# Reshaping a minibinder against a DUF3224 family protein

The target is a DUF3224 family protein from Nitrososphaerota, possibly a single domain of it, and the binder is a 94-residue minibinder. Every structure and every effect on binding described here comes from computer prediction rather than measurement.

Target sequence: MRVISVEEGRPKIEATILQSGLLRGIEVTNIVTYSSIPREQGGAIYTEGKGVIMTKNSDDNNETATWTGQGIAHYSGQTRRDVGSIFCRTSSNGKLAFLNNMVGVFEYESEEHGTSKGKIWEWK

Starting design: SRRVLRAEMEIDLPGIDYTIEDVTVFRKSDTTFYAVAQLRLGSGRFAFVVAKVDTDIAAIPPPATYRVKGTLWGENGIWLDNVDVTVRAYLVDD

Computed backbone of the complex, before any changes:
């Protein structure tokens, strides 16, 4: 992670992570680049993210989708919980086609020495 | 040719074990820059010290020293305010 700017005296921190899991039963990886900026002393953190979702390579048809999103994070002890929006695009006509122009919401939870987990729901 | 603003930082954090892993400068105007130190703490955690320097940047002699107050930022916000920071700034050719 690194500081990429200072906004009103507040450090904006960028990180890139890899995630893996299932979207509607499809095995995917997700490369996430997100920024975090503290909004409040000891409080909310504003996040912006973007990334690429890729089907896991178990056949010849690799598909990708891109997304952007925003969120708010809070710490409770060493546990961080992020909630926010996700907006997806893809040119895929196969397994990931359902992501084209999808608007969703997410929840993400991480622990310093534990696992992290997240869920995405489509806003219909 | 083009000149780039660089900085070194000394940070007074009594009772806290740390090393400075990186120092980055963010020029905000002709008269303001931020110096930011990324710290690795003795626990292995990261923290950031942000120091604002108000000066005429074009007139910085090589080098200049600024004694300012900074803020120690942890993962969940401000951990310590009014941190004593010495910033040594200089312009280098890019």
């Amino acid at each position: 992670m690194r500081v990429i700017s200072v906004e009103e005296g507040r450090p904006k921190i960028e990180a890139t992570i890899l995630q893996s899991g299932l979207l509607r039963g499809i095995e995917v990886t997700n490369i996430v680049t997100y920024s975090s900026i503290p909004r409040e002393q000891g409080g909310a953190i504003y996040t912006e993210g973007k990334g690429v979702i890729m089907t896991k390579n178990s056949d010849d048809n690799n598909e990708t989708a891109t997304w952007t999103g925003q969120g708010i994070a809070h710490y409770s002890g060493q546990t961080r919980r992020d909630v926010g929006s996700i907006f997806c695009r893809t040119s895929s006509n196969g397994k990931l086609a359902f992501l084209n122009n999808m608007v969703g919401v997410f929840e993400y939870e991480s622990e310093e020495h534990g696992t992290s987990k997240g869920k995405i729901w489509e806003w219909k | 040719s083009r000149r780039v603003l660089r900085a070194e930082m000394e940070i007074d954090l009594p009772g806290i074990d740390y090393t400075i892993e990186d120092v980055t400068v963010f020029r905000k105007s002709d008269t303001t820059f931020y110096a930011v130190a990324q710290l690795r703490l003795g626990s292995g955690r990261f923290a950031f010290v942000v120091a604002k320097v108000d000066t005429d940047i074009a007139a910085i002699p090589p080098p200049a020293t600024y004694r300012v107050k900074g803020t120690l930022w942890g993962e969940n916000g401000i951990w310590l305010d009014n941190v004593d920071v010495t910033v040594r700034a200089y312009l280098v050719d890019d």

The starting design lays its β-strands against the target's N-terminal region. Binder Phe26, on strand 2, lies along target Val3, Ile4, Ser5 and Val6, while nearby Lys28 hydrogen-bonds to the backbone of that Val6. From binder strand 3, Tyr34 meets target Val6 and Gly9, and Val36 meets target Val3. From strand 4, Phe48 covers target Val3 and Ile13, and Val50 touches target Pro11.

Further along, binder Trp73 on strand 5 rests against target Arg10, Pro11 and Pro38, and the binder's loop residues Glu75 and Asn76 lean on target Tyr75.

Each round makes changes to the best binder so far, called the reference.

## Round 1: F26W, K28R and N76G

These changes are predicted to be damaging. The variant cannot be placed reliably on the target, so only the old contacts offer clues. Tryptophan may be too bulky for the place of binder Phe26, arginine may disturb the hydrogen bond to target Val6, and glycine leaves no side chain to meet target Tyr75. The starting design remains the reference.

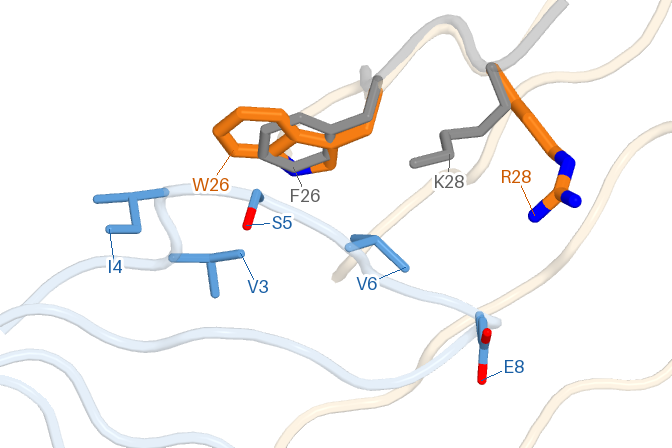
F26W and K28R beside target Val3 to Val6 and Glu8, with old side chains in gray, new ones in orange and target residues in blue. In every panel, a dashed line is a polar contact in that particular model; the text counts only contacts that most of the models share.

## Round 2: F48V, I78R and N82D

This set is predicted to be advantageous. Binder Ile78, on strand 6, has no lasting contact, whereas arginine there forms a salt bridge with target Glu40. The smaller binder Val48 keeps target Val3 and trades Ile13 for Pro11, while binder Phe46 takes over Ile13. Binder position 82 stays out of the interface.

Adding a charge pair while keeping the hydrophobic patch covered could explain the gain, though no single change can be credited. All three enter the reference.

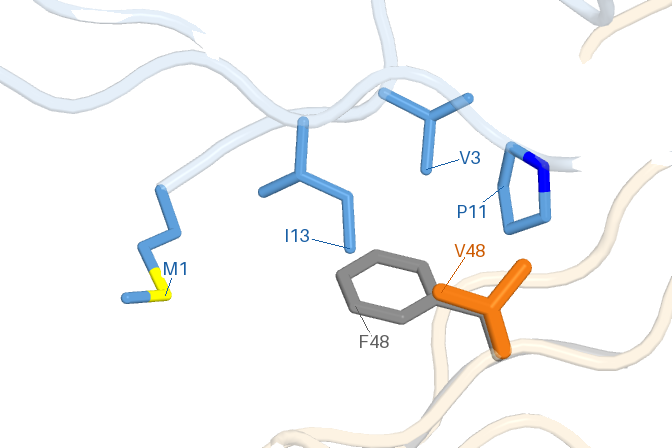
F48V with target Met1, Val3, Pro11 and Ile13.

## Round 3: Y34H, F46Y and V48F

The prediction is that these changes are tolerated, leaving binding about the same. Binder His34 keeps target Val6 but loses the tyrosine's packing and hydrogen bond at Gly9. Binder Tyr46 lets go of target Met1 and Ile13, which the restored Phe48 covers along with target Arg2 and Val3.

The binder shifts, losing its salt bridge to target Glu40 but gaining hydrogen bonds to target Glu112 and Arg80. Gains and losses appear to cancel, and the reference stays.

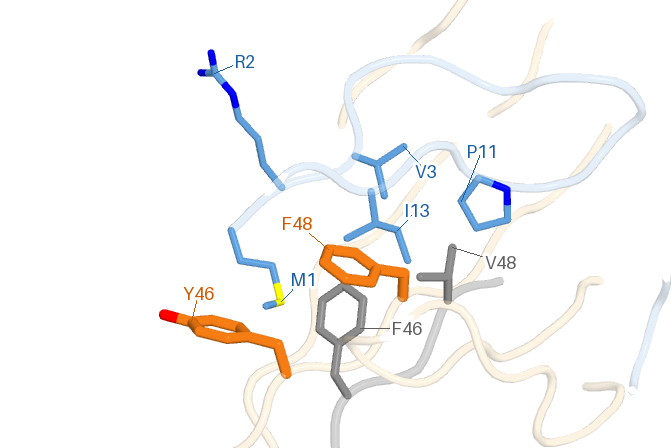
V48F and F46Y with target Met1, Arg2, Val3, Pro11 and Ile13.

## Round 4: Q38E, V50A and E75Q

Together, these are predicted to be damaging. Binder Gln38, on strand 3, hydrogen-bonds to the backbone of target Val3, and glutamate preserves that bond. Alanine at binder position 50, however, loses target Pro11 and only grazes Gly9. Binder Gln75 meets target Met1 instead of Tyr75, which binder Asn76 also leaves.

The salt bridge to target Glu40 disappears, although binder Asp22 gains one with target Arg2. Poorer packing on target Pro11 and Tyr75 plausibly contributes to the setback. Nothing is kept.

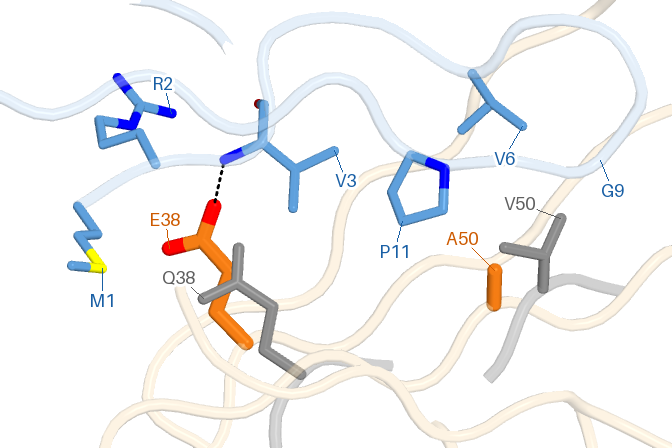
Q38E and V50A near target Arg2, Val3, Val6, Gly9 and Pro11.

## Round 5: F26Y, Q38R and E75F

This combination is predicted to be severely damaging, and no dependable bound arrangement emerges. An added hydroxyl may fit poorly where binder Phe26 lies on the target strand, and arginine at binder position 38 would bring positive charge near target Arg2. Neither possibility can be separated from the new ring in the loop facing target Tyr75. The reference holds.

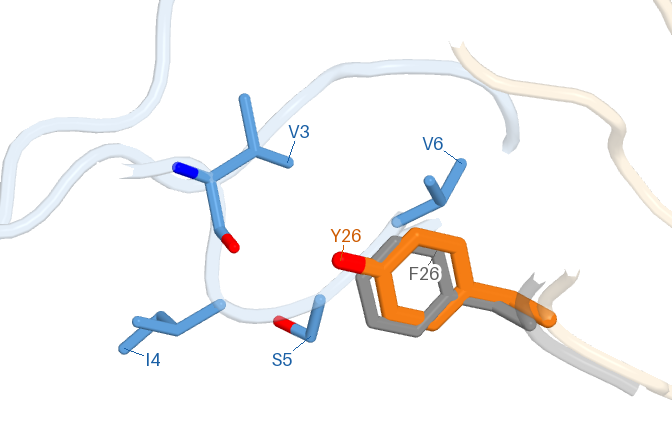
F26Y against target Val3, Ile4, Ser5 and Val6.

## Round 6: V50I

On its own, V50I is predicted to be advantageous. Valine touches only target Pro11, while isoleucine, one carbon larger, also reaches target Val6 and Arg10. The binder resettles, bringing its Glu75 onto target Met1 and taking its Val48 off Pro11. The extra carbon probably fills space between the two proteins, and Ile50 joins the reference.

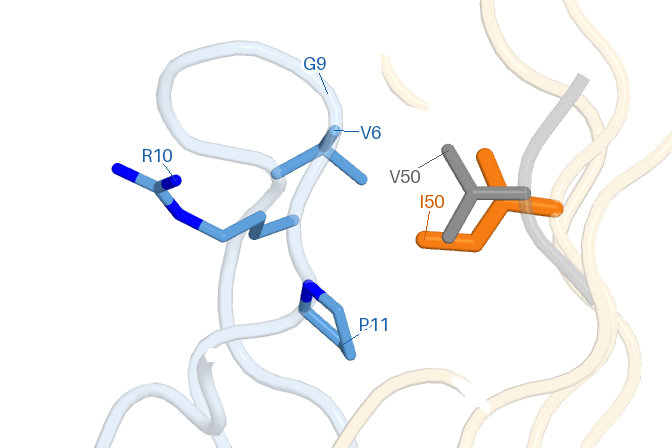
V50I among target Val6, Gly9, Arg10 and Pro11.

## Round 7: F26N and W73Y

The pair is predicted to be damaging. Where binder Phe26 spans target Val3 to Val6, the small, polar asparagine reaches only Val6. Tyrosine at binder position 73 keeps target Pro11 and Pro38 but loses Arg10, and binder Ile50 slips off target Val6. Both changes reduce nonpolar surface, which is a likely cause, and both are dropped.

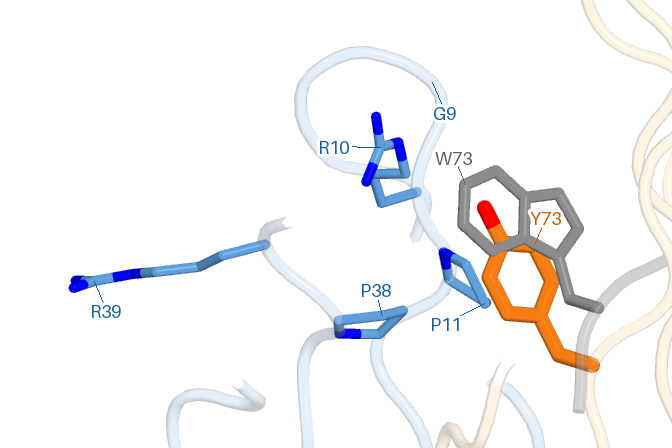
W73Y with target Gly9, Arg10, Pro11, Pro38 and Arg39.

## Round 8: Q38W and N76T

Here the predicted effect is strongly damaging. Binder Trp38 lies on target Met1, Val3 and Ile13, giving up the glutamine's contact with Arg2 and its hydrogen bond to Val3. As the binder shifts, its Phe46 loses Met1 and Ile13, suggesting that the two rings compete for one patch in this arrangement. Binder Thr76 touches target Tyr75 as asparagine does. Neither change is retained.

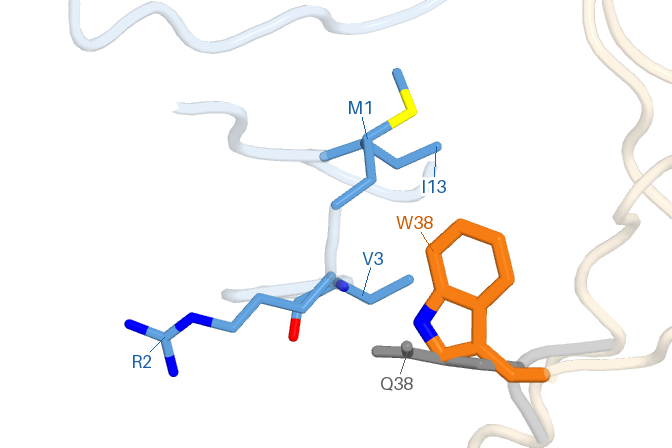
Q38W with target Met1, Arg2, Val3 and Ile13.

## Round 9: Q38W and W79F

These two are also predicted to be strongly damaging. In the reference, binder Gln38 hydrogen-bonds to target Val3, while binder Trp79 merely brushes target Gln41. The variant has no trustworthy placement, so its contacts cannot explain the result. The reference is unchanged.

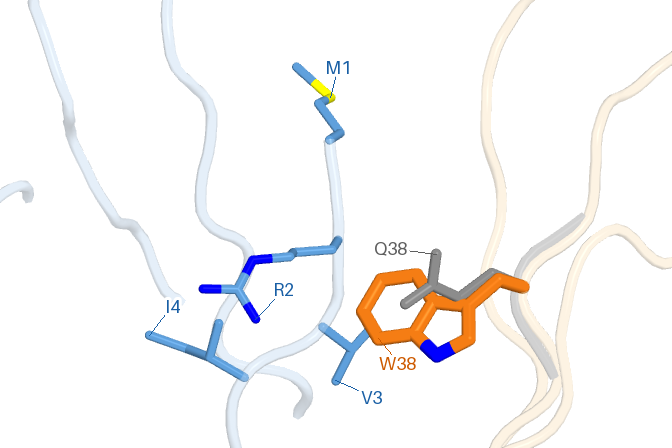
Q38W, with the variant laid onto the earlier design's pose, beside target Met1 to Ile4.

## Round 10: I50V, N76T and W79F

The three changes are predicted to be damaging. Binder Val50 keeps target Val6 and Pro11 but loses Arg10. Binder Thr76 stays on target Tyr75, and binder Phe79 loses the faint touch on target Gln41. The binder also shifts, taking its Glu75 off target Met1. Undoing round 6 may be enough to account for this, and the reference keeps Ile50, Asn76 and Trp79.

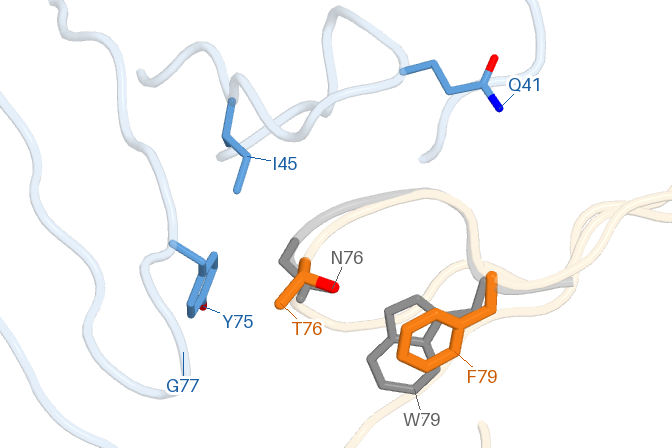
N76T and W79F near target Gln41, Ile45, Tyr75 and Gly77.

## Round 11: Q38W, I50V and W79F

A heavily damaging effect is predicted. Binder Trp38 spreads across target Met1, Arg2, Val3 and Ile13 but lacks the glutamine's hydrogen bond. In the shifted complex, binder Val50 holds only target Pro11, and binder Phe79 scarcely reaches target Glu40. The tryptophan's wider coverage apparently fails to offset the losses here, so the variant is set aside.

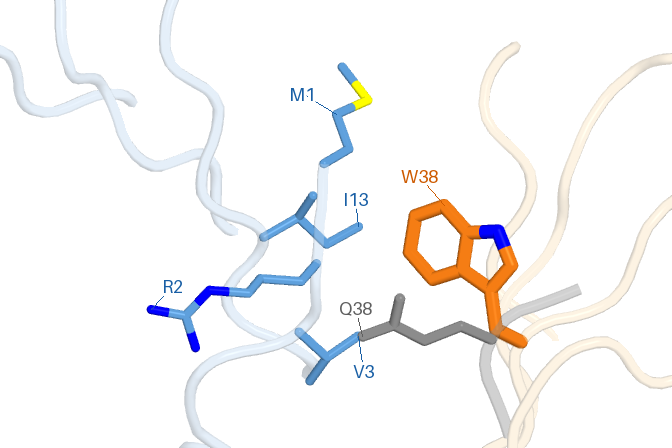
Q38W beside target Met1, Arg2, Val3 and Ile13.

## Round 12: S43N, W73Y and R78D

This trio is predicted to be very damaging, with no reliable binding position. In the reference, binder Arg78 pairs its backbone with target Arg39 and its charge with target Glu40. Aspartate would set one negative charge against another, while the smaller ring at binder position 73 may again lose target Arg10. Binder Ser43 has no stable contact to lose. None of the three is carried forward.

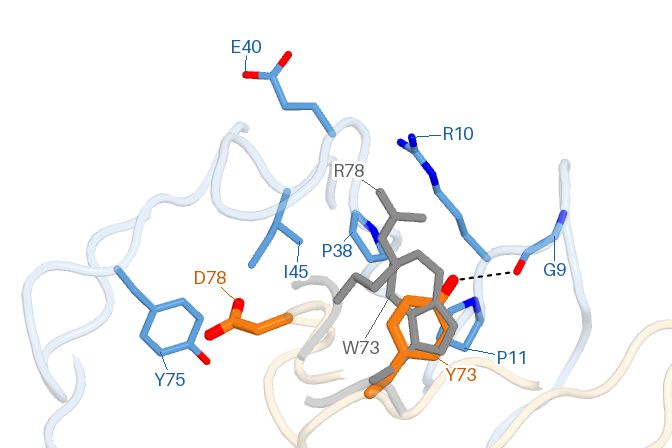
W73Y and R78D with target Arg10, Pro11, Pro38, Glu40, Ile45 and Tyr75.

## Round 13: D12N and Q38W

Making both changes is predicted to be damaging. Binder position 12 has no persistent contact either way. Binder Trp38 adds target Met1 to the glutamine's Arg2 and Val3, but the hydrogen bond goes and binder Phe46 loses target Ile13. That seems a poor exchange in this setting, and the reference stands.

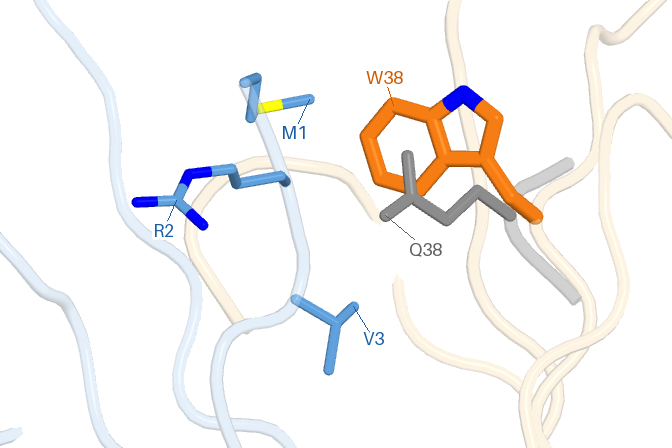
Q38W next to target Met1, Arg2 and Val3.

## Round 14: I50V and G74F

This pairing is predicted to be advantageous. Binder Val50 gives up target Arg10, and binder Phe74 makes no lasting contact where glycine grazes target Pro38. The gains lie elsewhere: binder Gly77 forms a backbone-to-backbone hydrogen bond with target Gly42, binder Trp79 settles on target Glu40, and binder Val48 regains target Pro11.

The variant differs from the round 2 design only by G74F, which points to that change as the source of the benefit. Replacing a flexible glycine may steady the neighboring loop and strand 6. Both changes enter the reference.

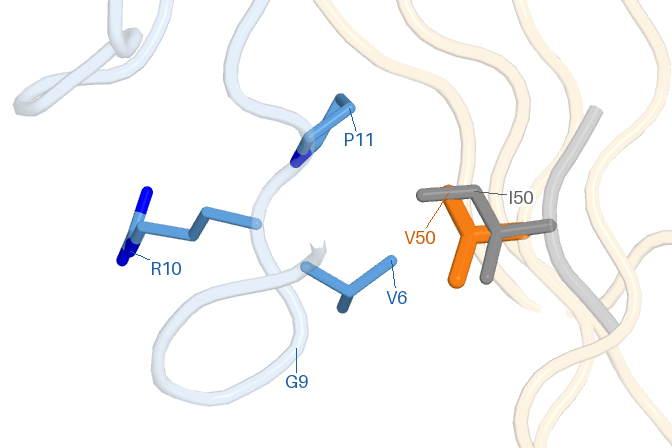
I50V among target Val6, Gly9, Arg10 and Pro11.

## Round 15: F26L and R45A

The prediction for these changes is damaging. Leucine at binder position 26 touches only Ser5 of the target stretch that phenylalanine covers, and alanine removes the hydrogen bond from binder Arg45 to target Gln78. A flat ring probably lies along the strand better than a branched chain, though either loss could matter. Both changes are discarded.

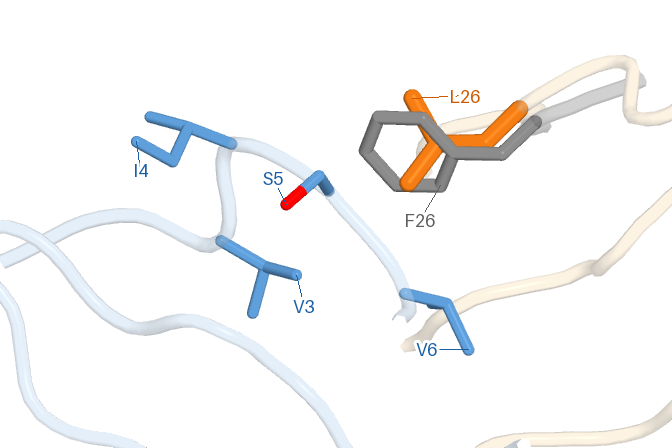
F26L against target Val3, Ile4, Ser5 and Val6.

## Round 16: Q38W, N76T and W79F

Combined, these changes are predicted to be advantageous. Binder Trp38 trades the hydrogen bond to target Val3 for packing across Met1, Arg2, Val3 and Ile13, and binder Phe46 keeps its share of that patch. Binder Thr76 stays on target Tyr75, to which binder Glu75 now hydrogen-bonds. Binder Phe79 rests on target Gly42 instead of Glu40 and Gln41, and the backbone bond from binder Gly77 moves to target Gly43.

Each change has appeared in unfavorable combinations, and this variant differs from that of round 11 only by Phe74 and Thr76. Those binder residues may position the loop so that both ends of the interface fit at once. All three changes join the reference.

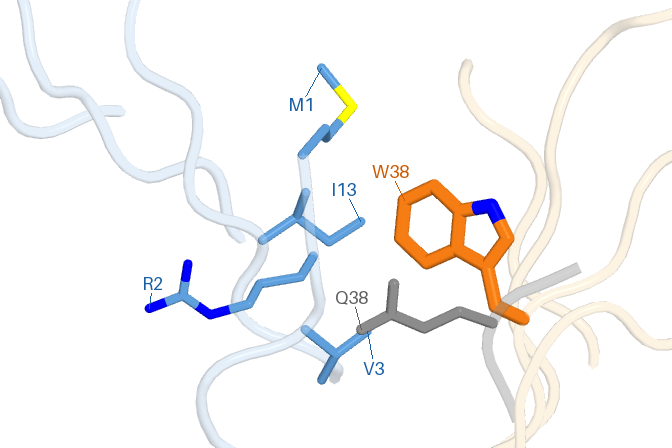
Q38W alongside target Met1, Arg2, Val3 and Ile13.

## Round 17: F26V, R45E and E75P

These changes are predicted to be severely damaging, and the complex cannot be modelled with confidence. Valine is probably too short to replace binder Phe26, and glutamate at binder position 45 would bring like charge near target Glu112. Proline removes the side chain that bonds to target Tyr75 and may distort the loop. The reference stays as it is.

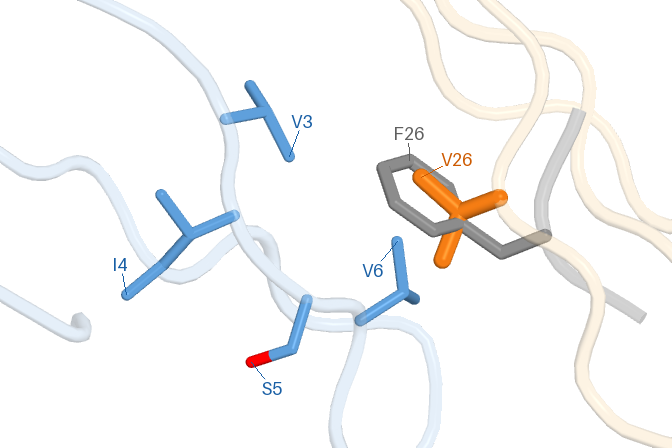
F26V against target Val3, Ile4, Ser5 and Val6.

## The final design

The best design comes from round 16 and is predicted to bind far better than the start. It carries Q38W, F48V, G74F, N76T, I78R, W79F and N82D.

Final sequence: SRRVLRAEMEIDLPGIDYTIEDVTVFRKSDTTFYAVAWLRLGSGRFAVVVAKVDTDIAAIPPPATYRVKGTLWFETGRFLDDVDVTVRAYLVDD

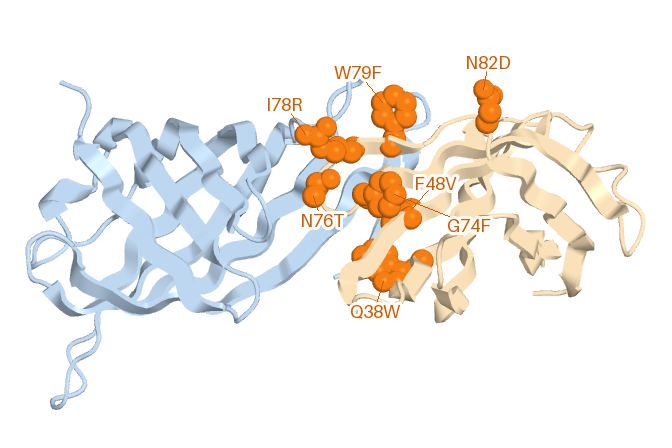
The whole final complex, with the target in pale blue, the binder in pale orange and side chains that differ from the start as orange spheres.

## What this target wants from a binder

The predictions favor a broad hydrophobic face over target Met1, Val3, Val6, Pro11 and Ile13. Binder Phe26 lies along the target's N-terminal strand and binder Trp73 covers target Arg10, Pro11 and Pro38, with the binder's Tyr34, Val36, Phe46 and Val48 completing the surface. Binder position 50 suits valine or isoleucine. Position 38 takes a hydrogen-bonding glutamine or a tryptophan, the latter favored only in the company of Phe74, Thr76 and Phe79.

At the other end, the predictions favor small or polar binder residues, Glu75 and Thr76, against target Tyr75, with the binder's Gly77 backbone and Phe79 ring meeting target Gly43 and Gly42. Binder Phe74 appears to help indirectly. Binder Arg78 complements target Glu40, although their salt bridge is not among the final design's main contacts.

The predictions argue against replacing binder Phe26, shrinking Trp73, trimming position 50 to alanine, or placing acidic side chains near target Glu40 and Glu112. Each of these warnings comes from changes made in combination, so the individual costs remain uncertain.